Mutating an antibody Fv against Schizosaccharomyces pombe Nse1

The surface covered by this antibody Fv took in helices, strands and loops of non-structural maintenance of chromosomes element 1 (Nse1) from Schizosaccharomyces pombe, with a mixture of charged, polar and hydrophobic side chains. All structures and binding changes described here were computed, not measured in the lab.

Target sequence: MEKERQDGLSDKHKFILQYIMCRTAGVDNEQVRELVQEQYGETATVEDVINELNNSLHNFDFKIKRVQDQLDGRLTLHFQNLSGDPVSQMATPYPPVQIELMRKIIEWIMKCDDYQYSLTTLQIQKLSRKEMGLAPSVIESHLHTFERDGWLRQREGIWTFTNHALAELDAYLHNEYESNLYECNACREIVIAGYVCDCGYCLHVYCCKHLAHVNCINCNTPWANATVIGRW

Starting Fv: VH: QVQLQQSGPRLVRPSQTLSLTCAISGDSVSSNTAAWSWIRQSPSRGLEWLGRTYYRSKWYNDYAVSVKSRITVNPDTSRNQFTLQLNSVTPEDTALYYCARDQEYSYGLNYFDYWGQGTLVTVSS VL: QSALTQPASVSGSPGQSITISCTGTSSDVGSYNLVSWYQQHPDKAPKVLLYEVSKRPSGVSSRFSGSKSGNTASLTISGLQAEDQADYHCSSYAGSSTYVFGGGTKLTVL

In silico complex, binder last:
Amino acid sequence: MEKERQDGLSDKHKFILQYIMCRTAGVDNEQVRELVQEQYGETATVEDVINELNNSLHNFDFKIKRVQDQLDGRLTLHFQNLSGDPVSQMATPYPPVQIELMRKIIEWIMKCDDYQYSLTTLQIQKLSRKEMGLAPSVIESHLHTFERDGWLRQREGIWTFTNHALAELDAYLHNEYESNLYECNACREIVIAGYVCDCGYCLHVYCCKHLAHVNCINCNTPWANATVIGRW
Amino acid sequence: QVQLQQSGPRLVRPSQTLSLTCAISGDSVSSNTAAWSWIRQSPSRGLEWLGRTYYRSKWYNDYAVSVKSRITVNPDTSRNQFTLQLNSVTPEDTALYYCARDQEYSYGLNYFDYWGQGTLVTVSS
Amino acid sequence: QSALTQPASVSGSPGQSITISCTGTSSDVGSYNLVSWYQQHPDKAPKVLLYEVSKRPSGVSSRFSGSKSGNTASLTISGLQAEDQADYHCSSYAGSSTYVFGGGTKLTVL
């Protein structure tokens, strides 16, 4: 892609950047692709524009990360702040008790039994009462806030990380929870929805479906017999 | 526009190490949307993927089984390039060597959209 | 030898359709929908035609199509033209983050 001649980013690059920044919970890759083609022409790619933006953003400790959904493979783009503590960056507008609750929820999700990487509302309420002394109604209010702000998602009262939270927390989770992590052998990203074979070979739900493989390539055990990661 | 420019010696003696370099312009070797491969081509074997290096939270390497014991692919972020080292070469390693960008989006897709110009390396006494 | 089997050569007349096969194993072509095809003219690097069995990158003619059945992938070129005379290579993901290529097929346009 040809860069327009200006000191720093072109006006078109700035427009794309602002579009992504204004959508803090992430933006659909296809929406950005359409915008890129509108601004730069039919041969322009999201990859080239994002790479050029990231070259400039690196100097300010910012980055745009493309994230694949672990279930359906849908791609989204996420604007990230790379400076400081990721949990504090996520929770900057929150009072100290909500910041501590977020740290605990991360811990509880990462240390779940039975590969669930998710918690029910009741589990969060019980753990927070036990470990933090918080009332159940307070927890419901905080979970609603975390959902509204795009850090947690839930389905029928089962809570886990959003794709945005996974992108923001990537380094933190690797540093603090290395022994509790699974990484996809196809794409090397953290797995909270997927399969793990007894031999340790692990795939996202989408990566497994995309590869169309019946048996684990490492030990030849059927994926139908593998341990399911996550509740999806 | 992404361009890959290769360099390195064209003649290597048996048992020595083949070393090639691929300089990248228009992209970064540490791009989290790409991987950087070496592929060779000979009349007897056709195209043969050798290995790659890429960055996804940390650096990874993947190598073809046929060369895994002899190959190293390293990034050089300061020069925005990556290198191939193939140890203990024999005349069977004589081939046209290409570097290529793997058009992947972190998910194991394997098509190579930008290729270097090719370097014919002869392994001979 | 190459990991995937292609015919050494195929030929066709302008306007005809031809098909090039790429046969692997249950551990590569048979297990993954990650087959790609490349066109290579003399003294040039390969250029991708198809990926993920049948998807075309931007700028590739719809005359090129792909399919897979069992352990065999196929490239079909319809409306054969003189400039289609080239070598054609298939590749497949082979697990454990590795790739394999076929031996190549020389297409002659008569």

Binder residues are marked VH or VL, and unmarked residues belong to Nse1. Numbering is sequential along each chain and follows no antibody scheme. A script chose the mutations and made each mutant from the template, meaning the best design up to that point.

The first mutant combined VH Ser57His in CDR-H2, VH Tyr107Thr in CDR-H3 and VL Tyr99Leu in CDR-L3. The starting Fv could not be placed reliably on Nse1, so the old residues' contacts were unknown. Against the starting design, the mutant ranked higher for predicted binding and became the template. Its placement was also uncertain, leaving no way to explain the gain or credit a single mutation.

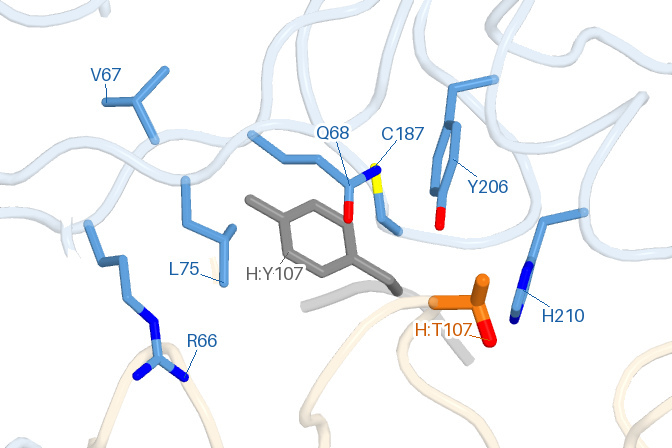
VH Tyr107Thr, with the old side chain in gray, the new one in orange, and Nse1 residues including Arg66, Gln68 and His210 in blue. The close-ups each come from a single predicted structure, whose polar contacts are dashed; the description keeps to bonds found in a majority of the models.

VH Asn32Asp put a negative charge into CDR-H1, where the asparagine had no known partner. Compared with the template, it produced roughly equivalent predicted binding and was not kept. The complex remained too uncertain to show what the aspartate touched.

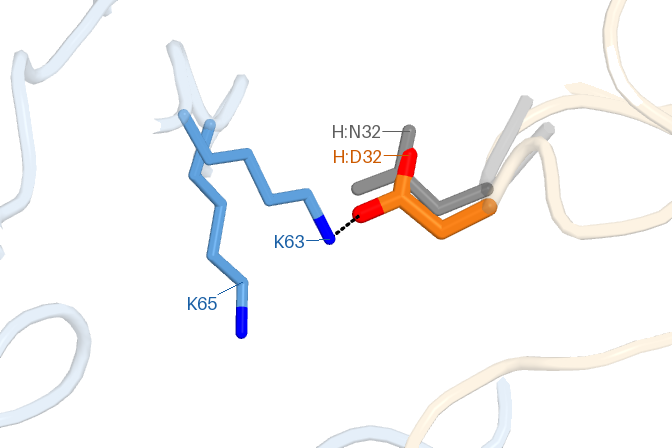
VH Asn32Asp beside Nse1 Lys63 and Lys65.

VL Glu52Asp shortened an acidic side chain in CDR-L2 whose contacts were likewise undefined. It probably lowered predicted affinity, and the template stayed as it was. Aspartate keeps the charge with less reach, but there was no dependable structure to show whether reach mattered.

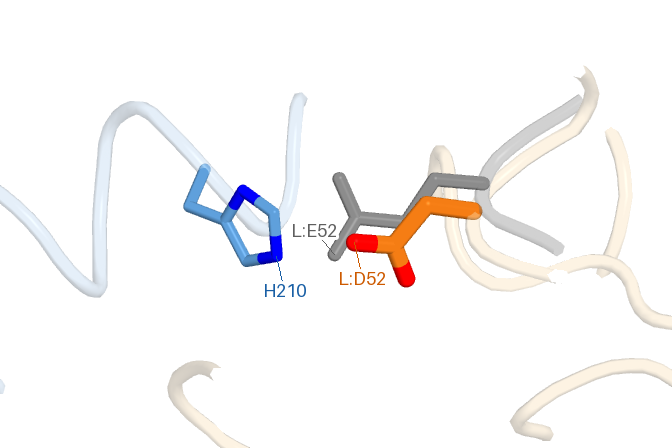
VL Glu52Asp beside Nse1 His210.

VH Ser106Asn replaced a CDR-H3 serine, again without known contacts. This mutant was predicted to bind more weakly than the template and was dropped. The larger amide may have fitted poorly, though no trustworthy contacts were available to support that inference.

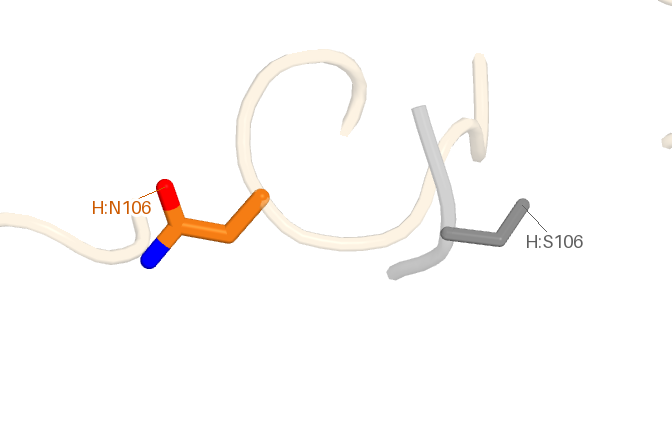
VH Ser106Asn, with the old binder laid onto the new pose and no Nse1 residue near enough to draw.

VH Thr107Trp and VL Ser97Tyr exchanged small polar residues in CDR-H3 and CDR-L3, neither with an established partner, for aromatics. The pair was expected to raise affinity greatly and was carried forward. The Fv now had a defined position on Nse1. VH Trp107 lay against Ala186, Leu203, Cys207, His210 and Leu211 and hydrogen-bonded to the Cys207 backbone. VL Tyr97 rested on Asn185 and Arg188 and hydrogen-bonded to the Asn185 backbone. Both side chains can bury a broad surface while offering a polar group, which plausibly anchored the loops, but their contributions were not separated.

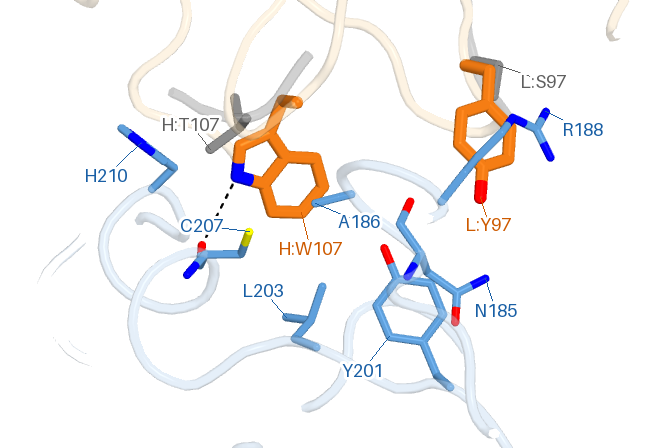
VH Thr107Trp and VL Ser97Tyr near Nse1 Asn185, Arg188, Leu203 and Cys207, with the old binder laid onto the new pose.

The next mutant carried VH Asn32Asp, VH Gln103Tyr, VH Trp107Ser, VL Tyr32Trp and VL Leu34Tyr. In the template, VH Asn32 touched Lys65, VH Gln103 grazed Glu47, and VH Trp107 covered the patch around Leu203. In CDR-L1, VL Tyr32 met Leu211 and Ile217, and VL Leu34 met His210. Together the mutations made predicted binding far weaker, and the mutant was discarded.

The Fv shifted on the target. VH Asp32 formed a salt bridge with Lys63, VH Tyr103 hydrogen-bonded to Arg66, and VH Ser107 to Gln68. VL Trp32 extended onto Ala186, Tyr201 and Leu203, while VL Tyr34 stayed against His210. Hydrogen bonds from VH His57 to Glu183, VH Ser106 to His210 and VL Ser31 to Ala212 disappeared. The new contacts apparently did not make up for the rearrangement, for which no single mutation could be blamed.

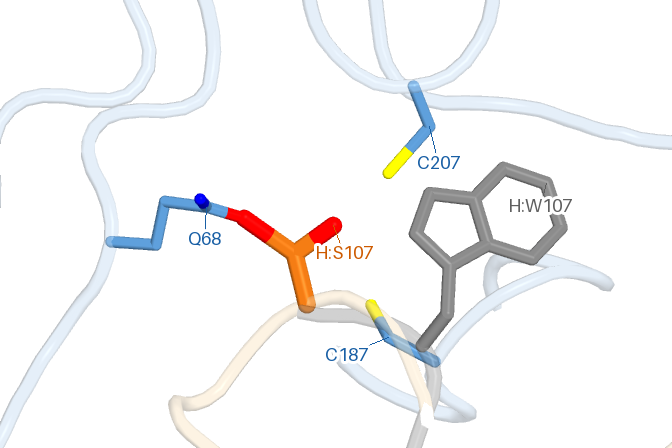
VH Trp107Ser near Nse1 Gln68, Cys187 and Cys207, with the old binder laid onto the new pose.

VH Asn32Asp, VL Tyr32Trp and VL Leu34Tyr were then combined with VH Ser106Val, which replaced a serine hydrogen-bonded to His210. The other old residues touched Lys65, Leu211, Ile217 and His210 as before. This variant ranked lower than the template for predicted binding and was set aside. The Fv moved again, with VH Val106 against Arg66, Gln68 and Leu75. VH Asp32 paired with Lys63 and VL Trp32 reached Ala186 and Leu203, but VL Tyr34 only brushed Ala186. Losing the His210 contacts at VH 106 and VL 34 may have contributed, as may the broken bond between VH His57 and Glu183.

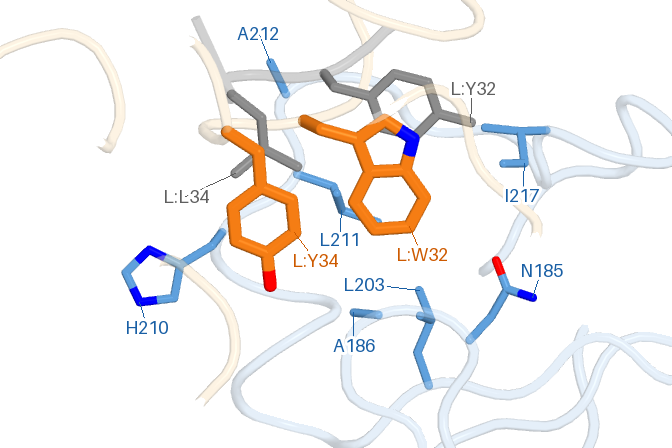
VL Tyr32Trp and VL Leu34Tyr near Nse1 Ala186, Leu203, His210, Leu211 and Ile217.

VH Trp107Ser was next made alone, removing the indole that covered the Leu203 patch and bonded to the Cys207 backbone. Compared with the template, it produced far looser predicted binding and was rejected. The Fv could no longer be placed with confidence, suggesting that this template depended on the tryptophan as an anchor.

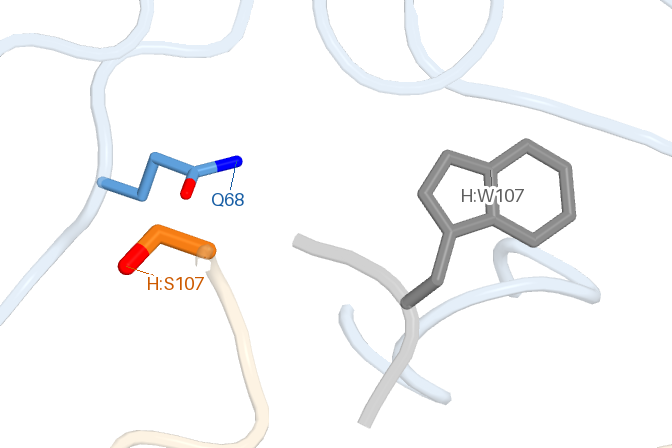
VH Trp107Ser beside Nse1 Gln68, with the old binder laid onto the new pose.

Another mutant joined VH Asn32Asp, VH Gln103Tyr, VH Trp107Ser, VH Leu109Ser and VL Tyr32Trp. VH Leu109 had no consistent contact with Nse1, while the others touched Lys65, Glu47 and the surface spanning Leu203, Leu211 and Ile217. This set slightly raised predicted affinity, and all five mutations entered the template.

VH Ser107 sat against Gln68 and Cys187, hydrogen-bonding to Gln68 through its side chain and making backbone hydrogen bonds with Gln68 and His210. VH Asp32 paired with Lys63, VH Tyr103 lay on Glu47 and bonded to Arg66, and VH Ser109 skimmed His210. VL Trp32 covered Tyr201, His210, Leu211 and Ile217. This more dispersed network apparently compensated for the missing VH tryptophan. The mutant differed from the earlier five-mutation set only in carrying VH Leu109Ser and retaining VL Leu34, so one or both of those differences accounted for its much better result.

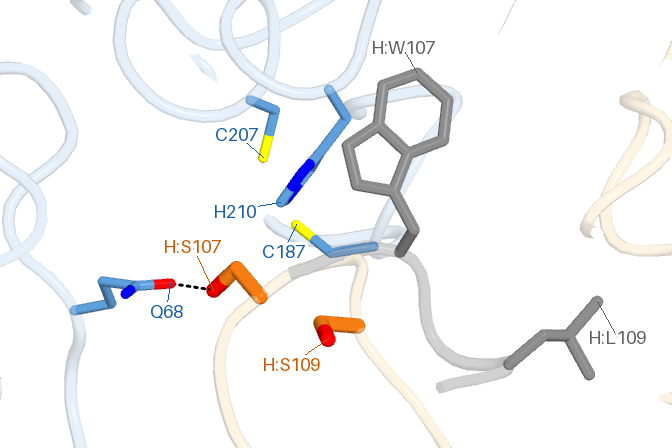
VH Trp107Ser and VH Leu109Ser near Nse1 Gln68, Cys187, Cys207 and His210, with the old binder laid onto the new pose.

VH Ser106Ala was paired with VL Leu34Tyr. The serine now made only glancing contact with Arg66, Gln68 and Tyr206, and the leucine rested on His210. The mutant was predicted to bind far more weakly than the template and was not kept. VH Ala106 lay against Arg66 and VL Tyr34 against His210, but VH Ser107 lost its backbone hydrogen bond with Gln68, and VH His57 its bond to Glu183. Either the missing hydroxyl or the bulkier ring could have displaced the loops.

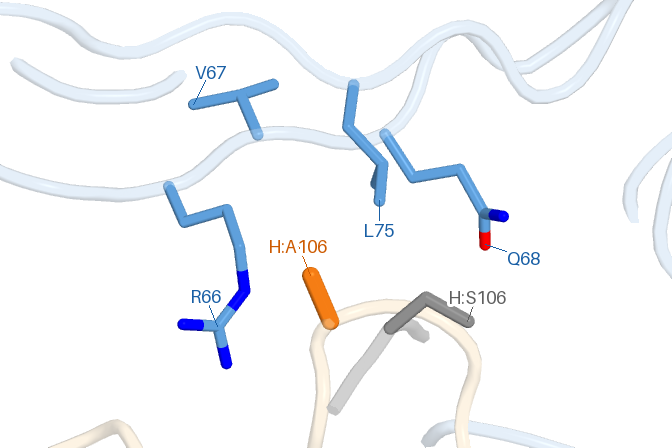
VH Ser106Ala near Nse1 Arg66, Val67, Gln68 and Leu75, with the old binder laid onto the new pose.

VH Ser107Trp restored tryptophan where the serine bonded with Gln68 and His210 and touched Cys187. It was expected to leave affinity about the same, so the serine stayed. The tryptophan kept the backbone hydrogen bonds but lay against Gln68, Gln70, Cys187, Glu189 and His204 instead of its former patch. The extra packing may have offset the loss of the serine's side-chain bond and of bonds elsewhere to Glu183 and Asn185.

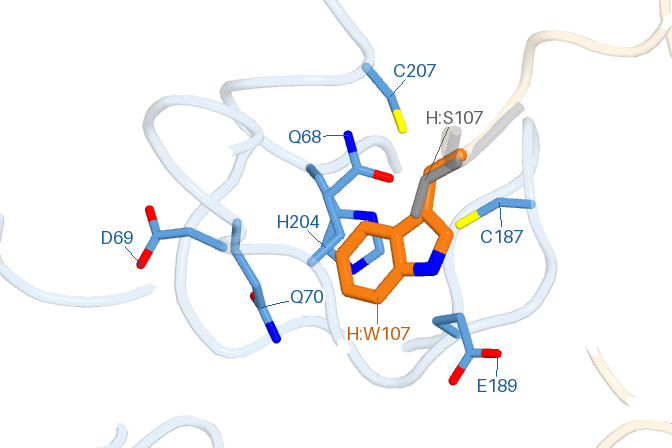
VH Ser107Trp among Nse1 Gln68, Gln70, Cys187, Glu189 and His204.

VH Asp62Phe, in the framework, came with VL Ser31Ala in CDR-L1. The aspartate formed a salt bridge with Arg188, and the serine shared a backbone-to-backbone hydrogen bond with Ala212. The pair made predicted binding far weaker and was discarded. VL Ala31 preserved the backbone bond, whereas VH Phe62 could only lie against Arg188, and VH Tyr54 lost its hold on that arginine. Removing the charge partner of Arg188 was the likelier cause, although neither mutation was tested alone.

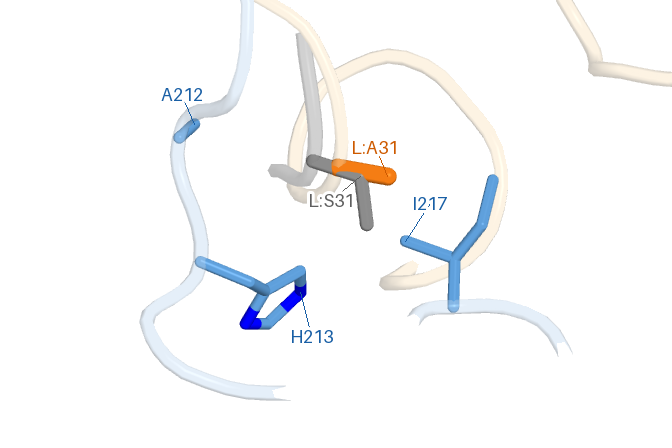
VL Ser31Ala near Nse1 Ala212, His213 and Ile217.

VL Gly95Thr added a branched side chain in CDR-L3, where the glycine lightly touched Ile217. It was expected to lower affinity and was dropped. The threonine packed against Ile217, but the backbone bond of VL Ser31 moved from Ala212 to His213, VL Trp32 left Tyr201, and VH Ser107 lost its bond with His210. The added bulk seemed to improve local packing at the expense of the surrounding fit.

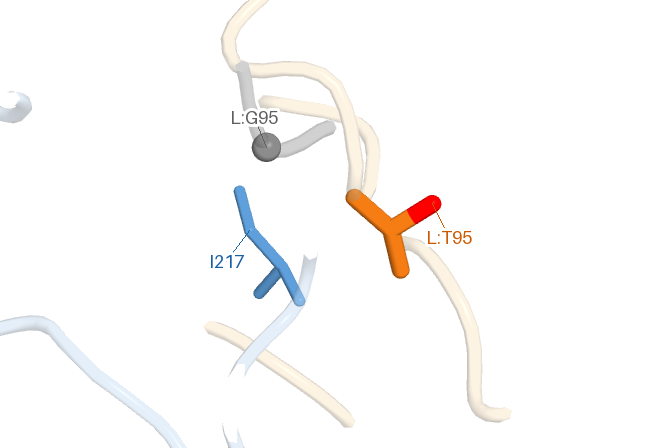
VL Gly95Thr beside Nse1 Ile217, with the old binder laid onto the new pose.

VH Thr33Ser and VH Glu104Gln altered residues that met Arg66, the threonine by packing and the glutamate by a backbone hydrogen bond. Compared with the template, they produced about equivalent predicted binding and were not adopted. VH Ser33 only grazed Arg66, while VH Gln104 kept the backbone bond, which may explain why its charge was dispensable. Contacts with Glu183, Asn185 and Tyr201 were lost and a bond to His213 was gained, with no clear net effect.

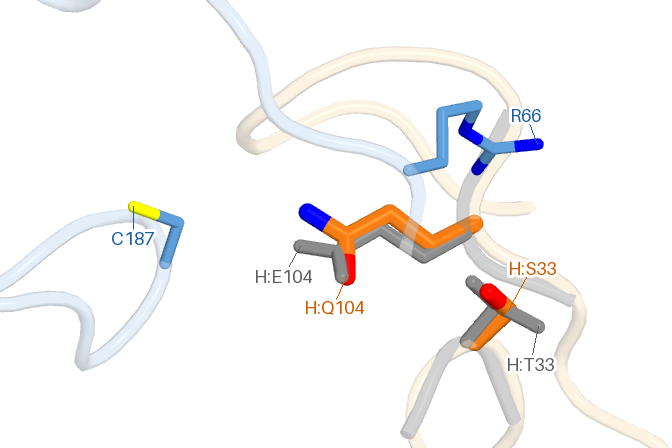
VH Glu104Gln and VH Thr33Ser near Nse1 Arg66 and Cys187.

The best design overall was the template that introduced VH Leu109Ser. Relative to the start, it carried Asn32Asp, Ser57His, Gln103Tyr, Tyr107Ser and Leu109Ser in VH, and Tyr32Trp, Ser97Tyr and Tyr99Leu in VL. It ranked far above the starting Fv for predicted binding, and its interface was modelled with moderate confidence.

Final Fv: VH: QVQLQQSGPRLVRPSQTLSLTCAISGDSVSSDTAAWSWIRQSPSRGLEWLGRTYYRHKWYNDYAVSVKSRITVNPDTSRNQFTLQLNSVTPEDTALYYCARDYEYSSGSNYFDYWGQGTLVTVSS VL: QSALTQPASVSGSPGQSITISCTGTSSDVGSWNLVSWYQQHPDKAPKVLLYEVSKRPSGVSSRFSGSKSGNTASLTISGLQAEDQADYHCSSYAGSYTLVFGGGTKLTVL

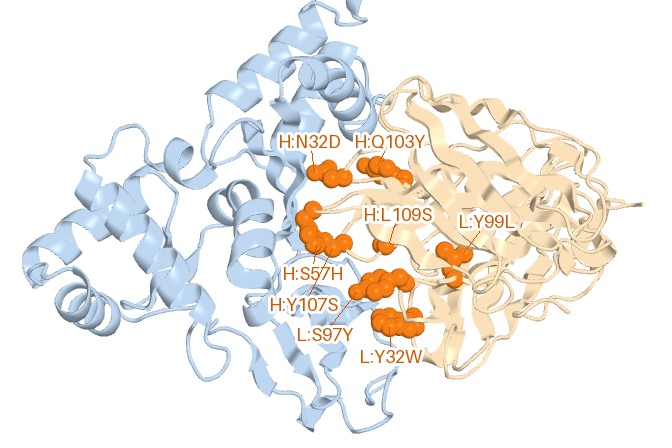
The whole final complex, with Nse1 in pale blue, the Fv in pale orange and the side chains that differ from the start as orange spheres.

The predictions favored a binder that surrounded Arg188 with an acid at VH 62 and tyrosines at VH 54, VH 60 and VL 97, while VH His57 bonded to His174 and Glu183. Along the basic strand, the favored design had an acid at VH 32 for Lys63, and a tyrosine at VH 103 plus the backbone of VH 104 and 105 for Arg66. A large aromatic at VL 32 covered the Leu211 and Ile217 surface, beside backbone bonds from VL 31 and 33. Most of these preferences rested on modelled contacts and grouped mutations. VH 107 depended on context, needing tryptophan over serine in one template and accepting either once other positions had changed.

The predictions also favored keeping glycine at VL 95, serine at VH 106 and, less certainly, glutamate at VL 52. They argued against tyrosine in place of VL Leu34 and against losing the acid at VH 62, although both changes were seen only alongside other mutations. Extra packing was not favored where it came with a wider disturbance of the contacts around His210 and Ala212.